# Editing a nanobody against a Streptosporangiaceae acyl carrier protein

The starting design was a 115-residue nanobody modelled against a largely helical patch on an acyl carrier protein from Streptosporangiaceae.

Target sequence: MQKFTLDDLKRVVGKCLGASEAAELTEESADTPFEKLGLDSLARYEVVTVIQEELRLPIPDDDVDQMATARMVLDYVNGRLAGVAP

Starting nanobody: EVQLVESGGGLVQAGESLRLSCAASGSISSFKIVGWYRQPPGKQREGVAAILPGGTTLYAESVKGRFAISKANAKNTVYLQMNSLRPEDTAVYYCKVYVGNEFYWGQGTQVTVSS

Predicted structure:
């Protein structure tokens, strides 16, 4: 069983968008909505698409719409990796 | 190893239209994401439009209803149709693709919209 960490999410955001965007993600901002961190919905979908490809983990678009914070992404992905997925 | 070349930028008046093209060196049917970003003067680069796996299109709220992204797989080209342009759309526009677990960016094309 793997664990997807905040550092992993920062790496993916850095790959998709750049270092300054990745720097917005911290333990302090993990519950801050992405839009308040300057990460719009297009950025969110790109980040989650990369996560799907790297982990070979299909994620429905409807579930992406519900992941408004870094913590929600981490909780979702780790829940899926623990075998809780449908 | 993927090369992207944007074209179609220029100077236009508010209310006019432009169509940007992005020619790719690889087969765009294999690209997982294709999209357009822009960097307005003195501002952070922002997403404009994307086509995701499965064909879903996404748009920044500021451009919905005015811009349309498309791709022509046979021509290895991604397009951005920009209608009803505003001075706030002035930016360098970049094509971006995701393939082979890597993102590739074009060099950018300038779009300037005068009032």
């Amino acid at each position: 069983m793997q664990k997807f960490t905040l550092d992993d999410l920062k790496r993916v955001v850095g790959k998709c968008l750049g270092a300054s965007e990745a720097a917005e993600l911290t333990e302090e901002s993990a519950d801050t909505p992405f839009e308040k961190l300057g990460l719009d919905s297009l950025a969110r979908y790109e980040v989650v698409t990369v996560i799907q490809e790297e982990l070979r983990l299909p994620i429905p678009d409807d579930d992406v719409d519900q992941m408004a914070t870094a913590r929600m992404v981490l909780d979702y992905v780790n829940g899926r990796l623990a075998g809780v997925a449908p | 190893e993927v090369q992207l070349v944007e074209s179609g930028g220029g100077l236009v008046q508010a209310g006019e239209s432009l169509r940007l093209s992005c020619a790719a060196s690889g087969s765009i049917s294999s690209f997982k994401i294709v999209g357009w970003y822009r960097q307005p003067p003195g501002k952070q680069r922002e997403g404009v439009a994307a086509i995701l796996p499965g064909g879903t299109t996404l748009y920044a709220e500021s451009v919905k209803g005015r811009f349309a992204i498309s791709k022509a797989n046979a021509k290895n080209t991604v397009y951005l149709q920009m209608n009803s342009l505003r001075p706030e759309d002035t930016a360098v526009y970049y094509c971006k693709v995701y393939v082979g677990n890597e993102f590739y960016w074009g060099q950018g094309t300038q779009v300037t919209v005068s009032s």

Numbering runs sequentially along each chain rather than following an antibody scheme. Nothing was measured in a lab: structures were predicted, and each outcome was judged from the computed interface.

The binder's Lys96 (CDR3) and Tyr37 (framework) met target Glu46 through a salt bridge and a hydrogen bond. In CDR1, Lys32 paired with target Glu53, and Ile33 lay against Glu46 and Thr49. CDR2 covered the target's Leu42, Tyr45 and Thr49, while CDR3's Tyr98, Asn101 and Phe103 spanned target Lys15, Cys16, Val50 and Glu53. Each trial was built on, and compared with, the best design so far, called the incumbent.

## Trial 1

With p.Lys32Tyr and p.Ile33Asn in CDR1 and p.Ala50Pro and p.Leu52Tyr in CDR2, the nanobody was predicted to bind far worse. No reliable pose emerged, so the new contacts were unknown. The edits removed the charge paired with target Glu53 and replaced aliphatic side chains that had rested on target Tyr45, Glu46 and Thr49, but none could be singled out. The starting design remained the incumbent.

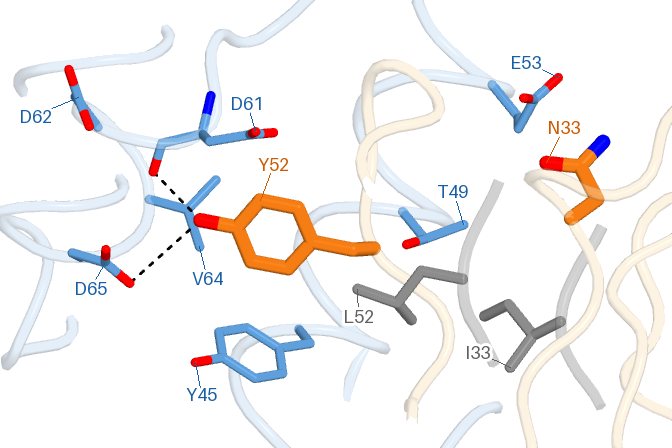
Binder edits p.Leu52Tyr and p.Ile33Asn, with old side chains in gray, new ones in orange, and target residues including Tyr45, Thr49 and Glu53 in blue. The close-ups each come from a single predicted structure, whose polar contacts are dashed; a bond that most other predictions lack is treated as absent in the text.

## Trial 2

The CDR3 edits p.Asn101Trp and p.Phe103Gln gave a much poorer predicted binder, and were dropped. Binder Asn101 had made a backbone hydrogen bond to target Lys15, and Phe103 had covered target Lys15, Cys16 and Val50. Polar glutamine may have suited that largely nonpolar surface badly, though the variant could not be placed with confidence.

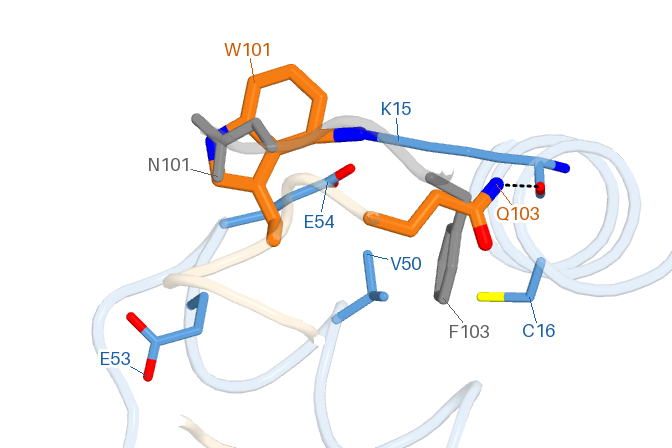
Binder edits p.Phe103Gln and p.Asn101Trp with target Lys15, Cys16, Val50, Glu53 and Glu54.

## Trial 3

Combining p.Ala50Phe and p.Leu58Tyr in CDR2 produced a design predicted to bind more weakly. Binder Phe50 pressed against target Leu42 and Glu46, which alanine had only grazed. Tyr58 kept leucine's contacts with target Leu42 and Tyr45 and added a hydrogen bond to Asp61. However, binder Lys32 lost its salt bridge, so the extra bulk may have shifted the fit. Neither edit was kept.

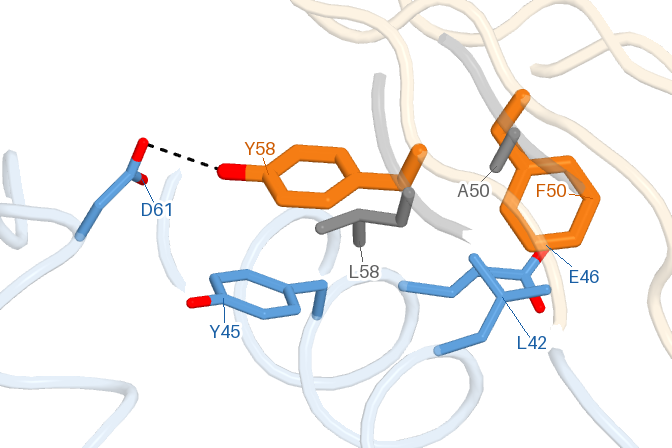
Binder edits p.Leu58Tyr and p.Ala50Phe with target Leu42, Tyr45, Glu46 and Asp61.

## Trial 4

After p.Ala50Asp in CDR2 and p.Phe103Tyr in CDR3, the design was predicted to bind worse. Binder Tyr103 retained the ring's contacts and gained a hydrogen bond to target Glu46. Asp50 touched target Leu42 but put a negative charge near that same glutamate, and repulsion plausibly outweighed any gain. The incumbent stood.

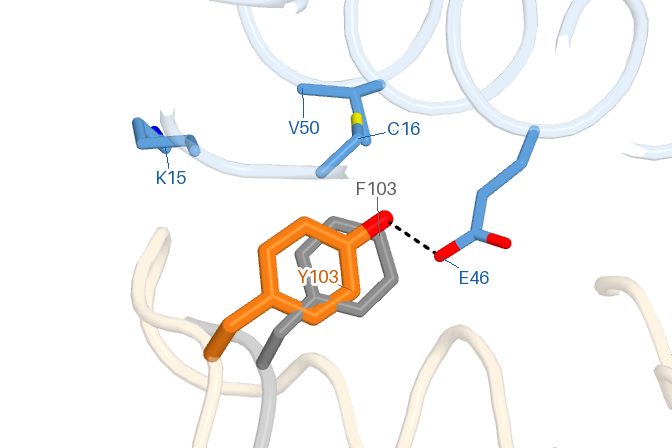
Binder edit p.Phe103Tyr with target Lys15, Cys16, Glu46 and Val50.

## Trial 5

The CDR2 pair p.Thr56Leu and p.Leu58Trp made a better predicted binder. Binder Thr56 had only brushed target Asp61, whereas leucine settled against the Tyr45 ring. Trp58 left target Tyr45, lay on Asp40 and Leu42, and hydrogen-bonded to Ser41. Elsewhere, binder Tyr98 gained a hydrogen bond to target Glu53, and Phe103 reached target Glu46. Broader nonpolar coverage probably helped, and both edits entered the incumbent.

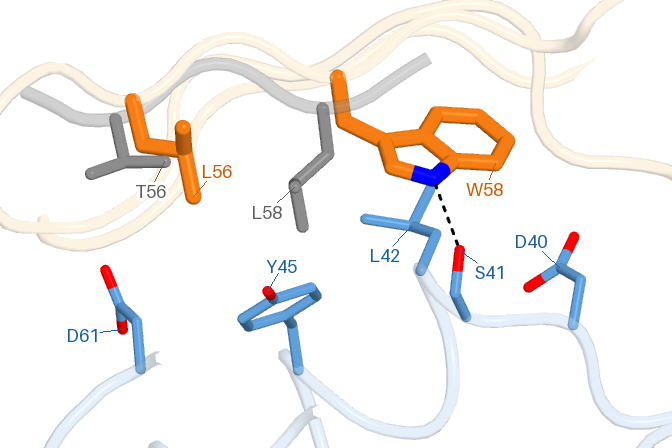
Binder edits p.Leu58Trp and p.Thr56Leu with target Asp40, Ser41, Leu42, Tyr45 and Asp61.

## Trial 6

A variant carrying p.Leu56Ile in CDR2 and p.Tyr98Ile in CDR3 was predicted to bind far more weakly. Binder Ile56 lost target Tyr45, perhaps because isoleucine branches closer to the backbone than leucine. Ile98 touched only target Glu46, giving up tyrosine's spread over Thr49, Val50 and Glu53. Hydrophobicity alone seemed insufficient without the shape to reach, and both edits were discarded.

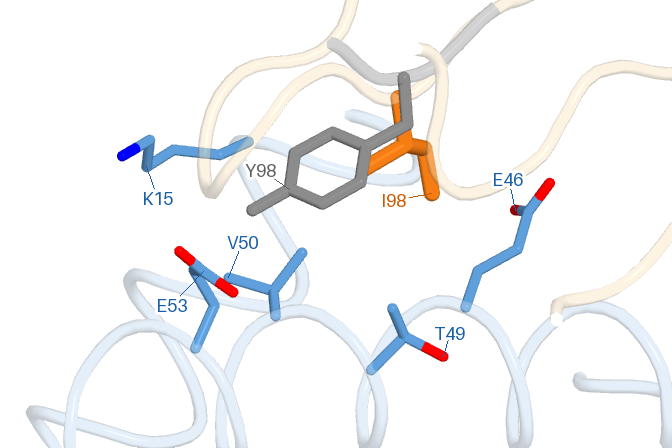
Binder edit p.Tyr98Ile with target Glu46, Thr49, Val50 and Glu53.

## Trial 7

Pairing p.Ala50Pro in CDR2 with p.Tyr98Phe in CDR3 yielded a poorer predicted binder. Binder Pro50 touched target Leu42 as alanine had. Phe98 preserved the ring's packing but, lacking a hydroxyl, could not hydrogen-bond to target Glu53. That loss or proline's backbone constraint might have been responsible. The incumbent was unchanged.

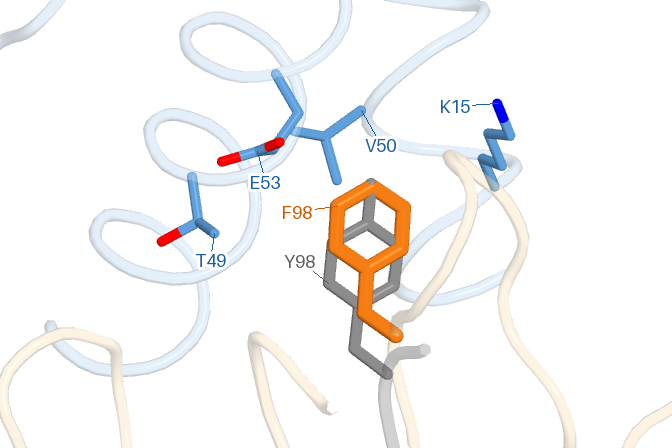
Binder edit p.Tyr98Phe with target Thr49, Val50 and Glu53.

## Trial 8

With p.Pro53Asp in CDR2 and p.Tyr98Trp in CDR3, the nanobody was predicted to bind worse. Binder Pro53 had skimmed target Thr49, while aspartate brought a like charge close to target Glu53. Trp98 traded target Thr49 for Lys15 and lost the hydrogen bond to Glu53. Both changes could have hurt around that glutamate, and neither was carried forward.

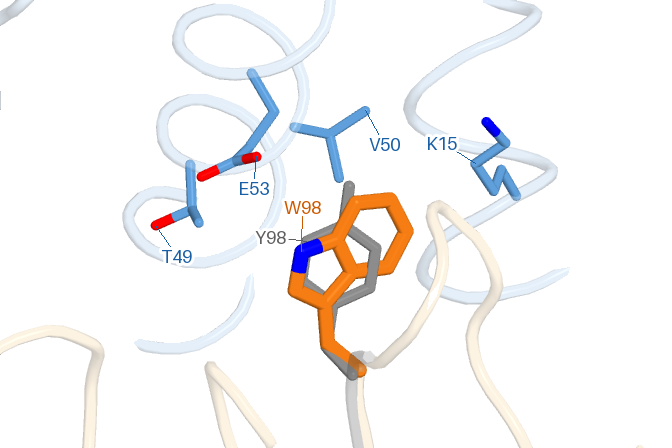
Binder edit p.Tyr98Trp with target Lys15, Thr49, Val50 and Glu53.

## Trial 9

The edits p.Ile33Thr in CDR1, p.Ala50Phe and p.Trp58Phe in CDR2, and p.Phe103Tyr in CDR3 gave a design predicted to bind much worse. All four replaced residues had touched target Leu42 or Glu46. With no dependable pose for the variant, contacts could not explain the drop, and the incumbent stayed.

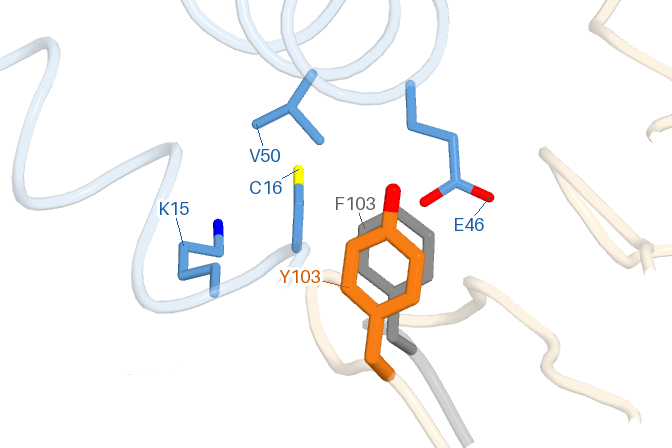
Binder edit p.Phe103Tyr with target Lys15, Cys16, Glu46 and Val50.

## Trial 10

Introducing p.Ile33Val in CDR1 and p.Leu56Trp in CDR2 left the design predicted to bind more weakly. Binder Val33, one carbon shorter, hardly reached target Glu46 and Thr49. Trp56 kept target Tyr45 and extended to Asp61, but that apparently did not compensate for the looser CDR1 packing. Both edits were set aside.

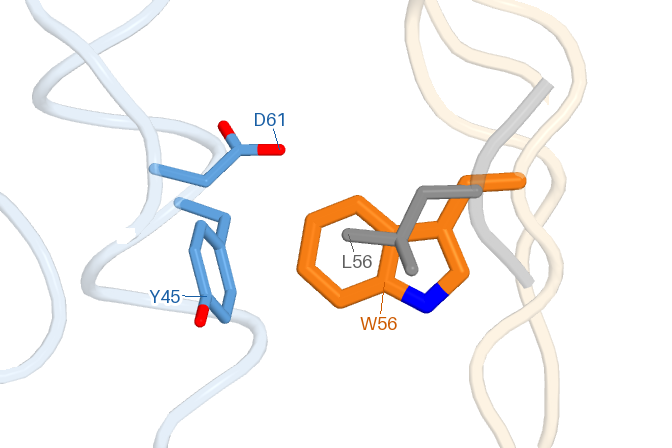
Binder edit p.Leu56Trp with target Tyr45 and Asp61.

## Trial 11

With p.Ser30Gly and p.Val34Ala in CDR1 and p.Pro53Lys and p.Trp58Val in CDR2, the design was predicted to bind about as well as the incumbent, which stayed. Neither CDR1 position held a lasting contact before or after. Binder Lys53 only grazed target Glu53, and Val58 lay against target Ser41, Leu42 and Tyr45. Both Trp58 and Tyr98 had made hydrogen bonds that were now gone, suggesting neither bond was indispensable.

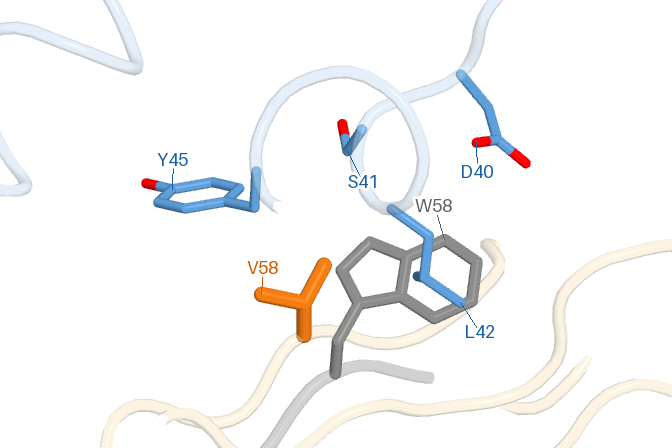
Binder edit p.Trp58Val with target Asp40, Ser41, Leu42 and Tyr45.

## Trial 12

The combination of p.Lys32His in CDR1 and p.Leu52Phe in CDR2 was predicted to bind roughly as tightly as the incumbent. Binder His32 replaced the salt bridge to target Glu53 with a hydrogen bond. Phe52 spread from target Tyr45 onto Leu42 and Glu46, but binder Ala50, Trp58 and Tyr98 each gave up a contact. Gains and losses seemingly cancelled, and the edits were not kept.

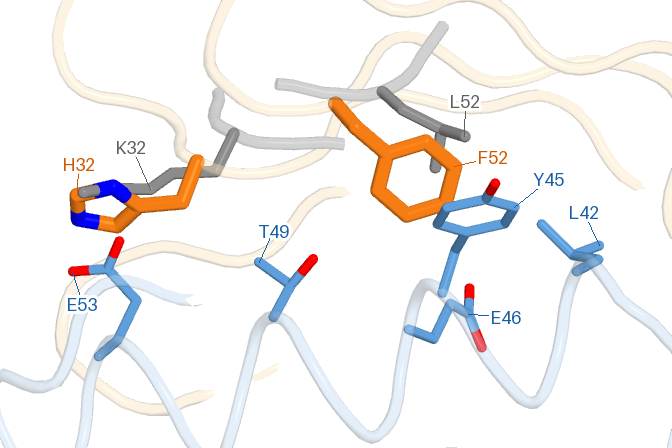
Binder edits p.Leu52Phe and p.Lys32His with target Leu42, Tyr45, Glu46 and Glu53.

## Trial 13

Making p.Glu102Tyr and p.Phe103His in CDR3 produced a far poorer predicted binder. Binder Tyr102 lost glutamate's faint contact with target Lys15. His103 stayed on target Lys15 and Cys16, hydrogen-bonding to the Lys15 backbone, but no longer reached Glu46 or Val50. The smaller, polar ring probably covered this patch less well. The incumbent held.

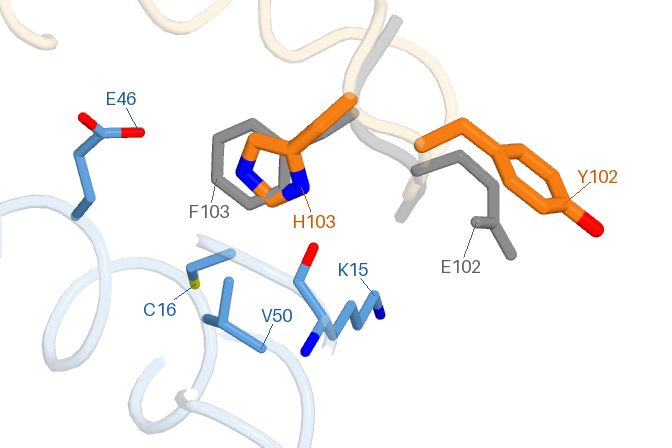
Binder edits p.Phe103His and p.Glu102Tyr with target Lys15, Cys16, Glu46 and Val50.

## Trial 14

With p.Ile33Phe in CDR1, p.Leu52Ile and p.Trp58Leu in CDR2, and p.Asn101Leu in CDR3, the nanobody was predicted to bind more tightly. Binder Phe33 kept target Glu46 but left Thr49, Ile52 stayed on target Tyr45, and the restored Leu58 bridged target Leu42 and Tyr45.

Binder Leu101 retained the backbone hydrogen bond to target Lys15 and added packing against Glu53 and Glu54, presumably along their nonpolar stems. That may have helped offset the loss of binder Lys32's salt bridge, though no edit was isolated. All four were carried forward.

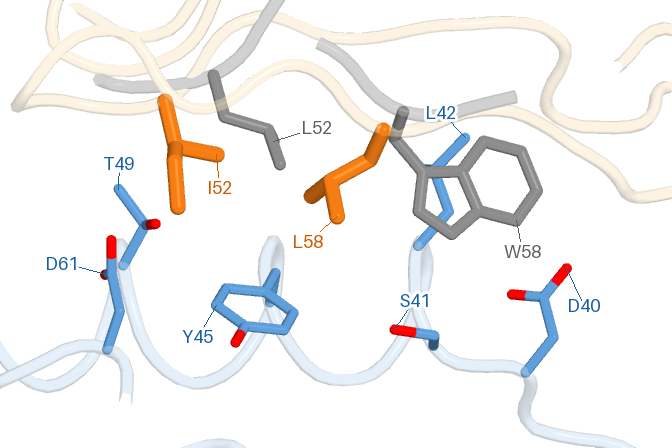
Binder edits p.Trp58Leu and p.Leu52Ile with target Asp40, Ser41, Leu42 and Tyr45.

## Trial 15

The neighboring CDR2 edits p.Pro53Lys and p.Gly54Thr gave a design predicted to bind better. Binder Lys53 exchanged proline's contact with target Thr49 for a salt bridge to target Glu53. Binder Thr54 touched and hydrogen-bonded to target Asp61, where glycine had made no stable contact. Both suited the acidic surface and joined the incumbent. Lysine had formed no such bridge in trial 11, so its contribution probably depended on its surroundings.

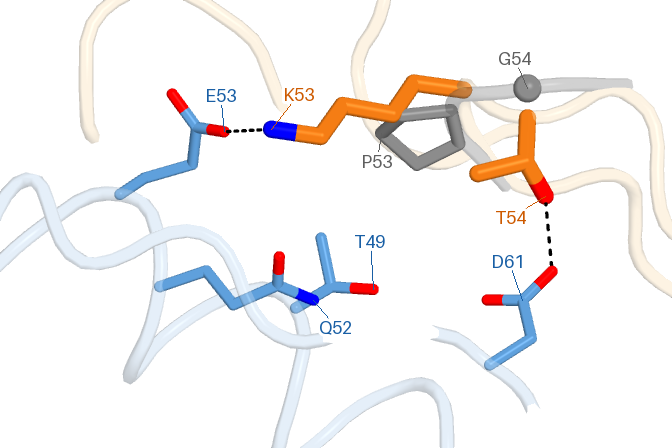
Binder edits p.Pro53Lys and p.Gly54Thr with target Thr49, Gln52, Glu53 and Asp61.

## Trial 16

Changing CDR3 through p.Tyr98His and p.Leu101Glu made a poorer predicted binder. Binder His98 left target Val50 and Glu53 to hydrogen-bond with Glu46. Glu101 kept its backbone bond but lost target Glu54 and placed an acid against target Glu53. Binder Lys53's salt bridge and Phe103's contacts with target Glu46 and Val50 also disappeared, likely outweighing added packing by binder Phe33 and Tyr37. Neither edit was retained.

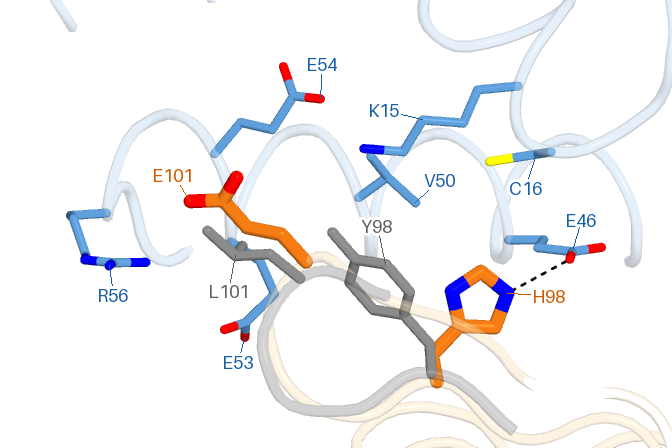
Binder edits p.Leu101Glu and p.Tyr98His with target Lys15, Glu46, Val50, Glu53 and Glu54.

## Trial 17

A design with p.Lys32Gly and p.Phe33Tyr in CDR1, p.Leu58Tyr in CDR2 and p.Leu101Val in CDR3 was predicted to bind far worse. Binder Tyr33 added target Tyr45 and Thr49, but Gly32 scarcely reached target Glu53, Tyr58 lost target Leu42, and Val101 kept only its backbone bond. Shortening two side chains that had lain on target Glu53 probably contributed. The incumbent remained.

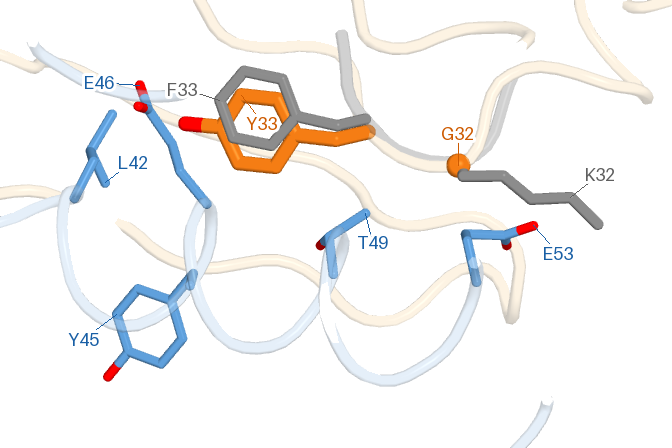
Binder edits p.Phe33Tyr and p.Lys32Gly with target Tyr45, Glu46, Thr49 and Glu53.

## Trial 18

With p.Ala50Val and p.Tyr59His in CDR2 and p.Lys96Glu and p.Phe103Ile in CDR3, the design was predicted to bind more weakly. Binder Val50 added contact with target Glu46, and position 59 remained marginal. Binder Glu96 lost lysine's hydrogen bond to the target Cys16 backbone and swapped the Glu46 salt bridge for a like-charge approach. Ile103 no longer reached target Glu46 or Val50. These losses seemingly outweighed binder Lys32's regained salt bridge, and the edits were dropped.

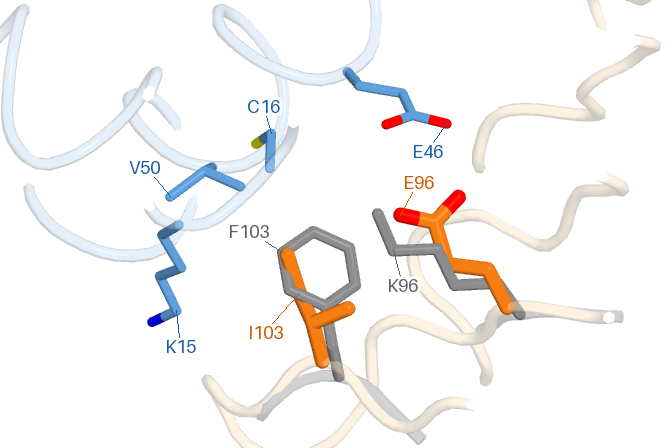
Binder edits p.Phe103Ile and p.Lys96Glu with target Lys15, Cys16, Glu46 and Val50.

## The best design and what the target favored

The trial 15 incumbent was best overall, a far better predicted binder than the start, with a confidently modelled interface. It carried p.Ile33Phe, p.Leu52Ile, p.Pro53Lys, p.Gly54Thr, p.Thr56Leu and p.Asn101Leu, with position 58 back at leucine.

Final nanobody: EVQLVESGGGLVQAGESLRLSCAASGSISSFKFVGWYRQPPGKQREGVAAIIKTGLTLYAESVKGRFAISKANAKNTVYLQMNSLRPEDTAVYYCKVYVGLEFYWGQGTQVTVSS

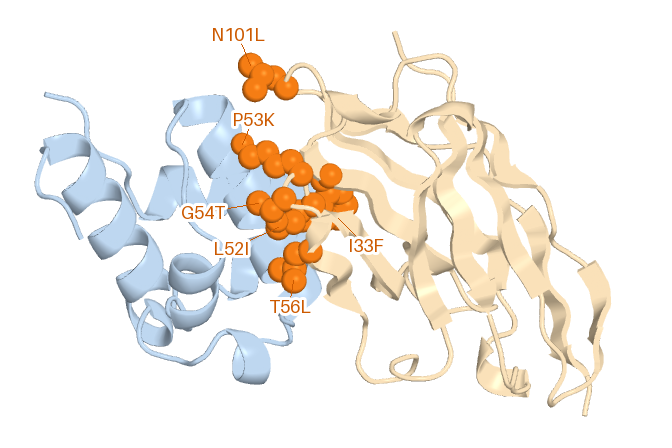
The whole final complex, with the target in pale blue, the binder in pale orange and side chains that differ from the start as orange spheres.

The predictions favored positive charges and hydrogen-bond donors facing the target's acids: binder Lys96 and Tyr37 at target Glu46, binder Lys53 at target Glu53, and binder Thr54 at target Asp61. Over target Leu42 and Tyr45, they favored nonpolar cover from binder Ile52, Leu56 and Leu58 beside a small Ala50, with some latitude in size at 52 and 58.

Binder Tyr98 and Phe103 supplied the preferred rings over target Val50 and its neighbors. Phe33 gave hydrophobic bulk against target Glu46, while Lys32 and Leu101 were long enough to lie on target Glu53.

Every trial combined edits, so these preferences remained inferences. The predictions argued against acidic residues at binder positions 50, 53, 96 and 101, against shrinking 33 or 101, and against replacing Ala50, Tyr98 or Phe103, even when the substitute offered a new hydrogen bond.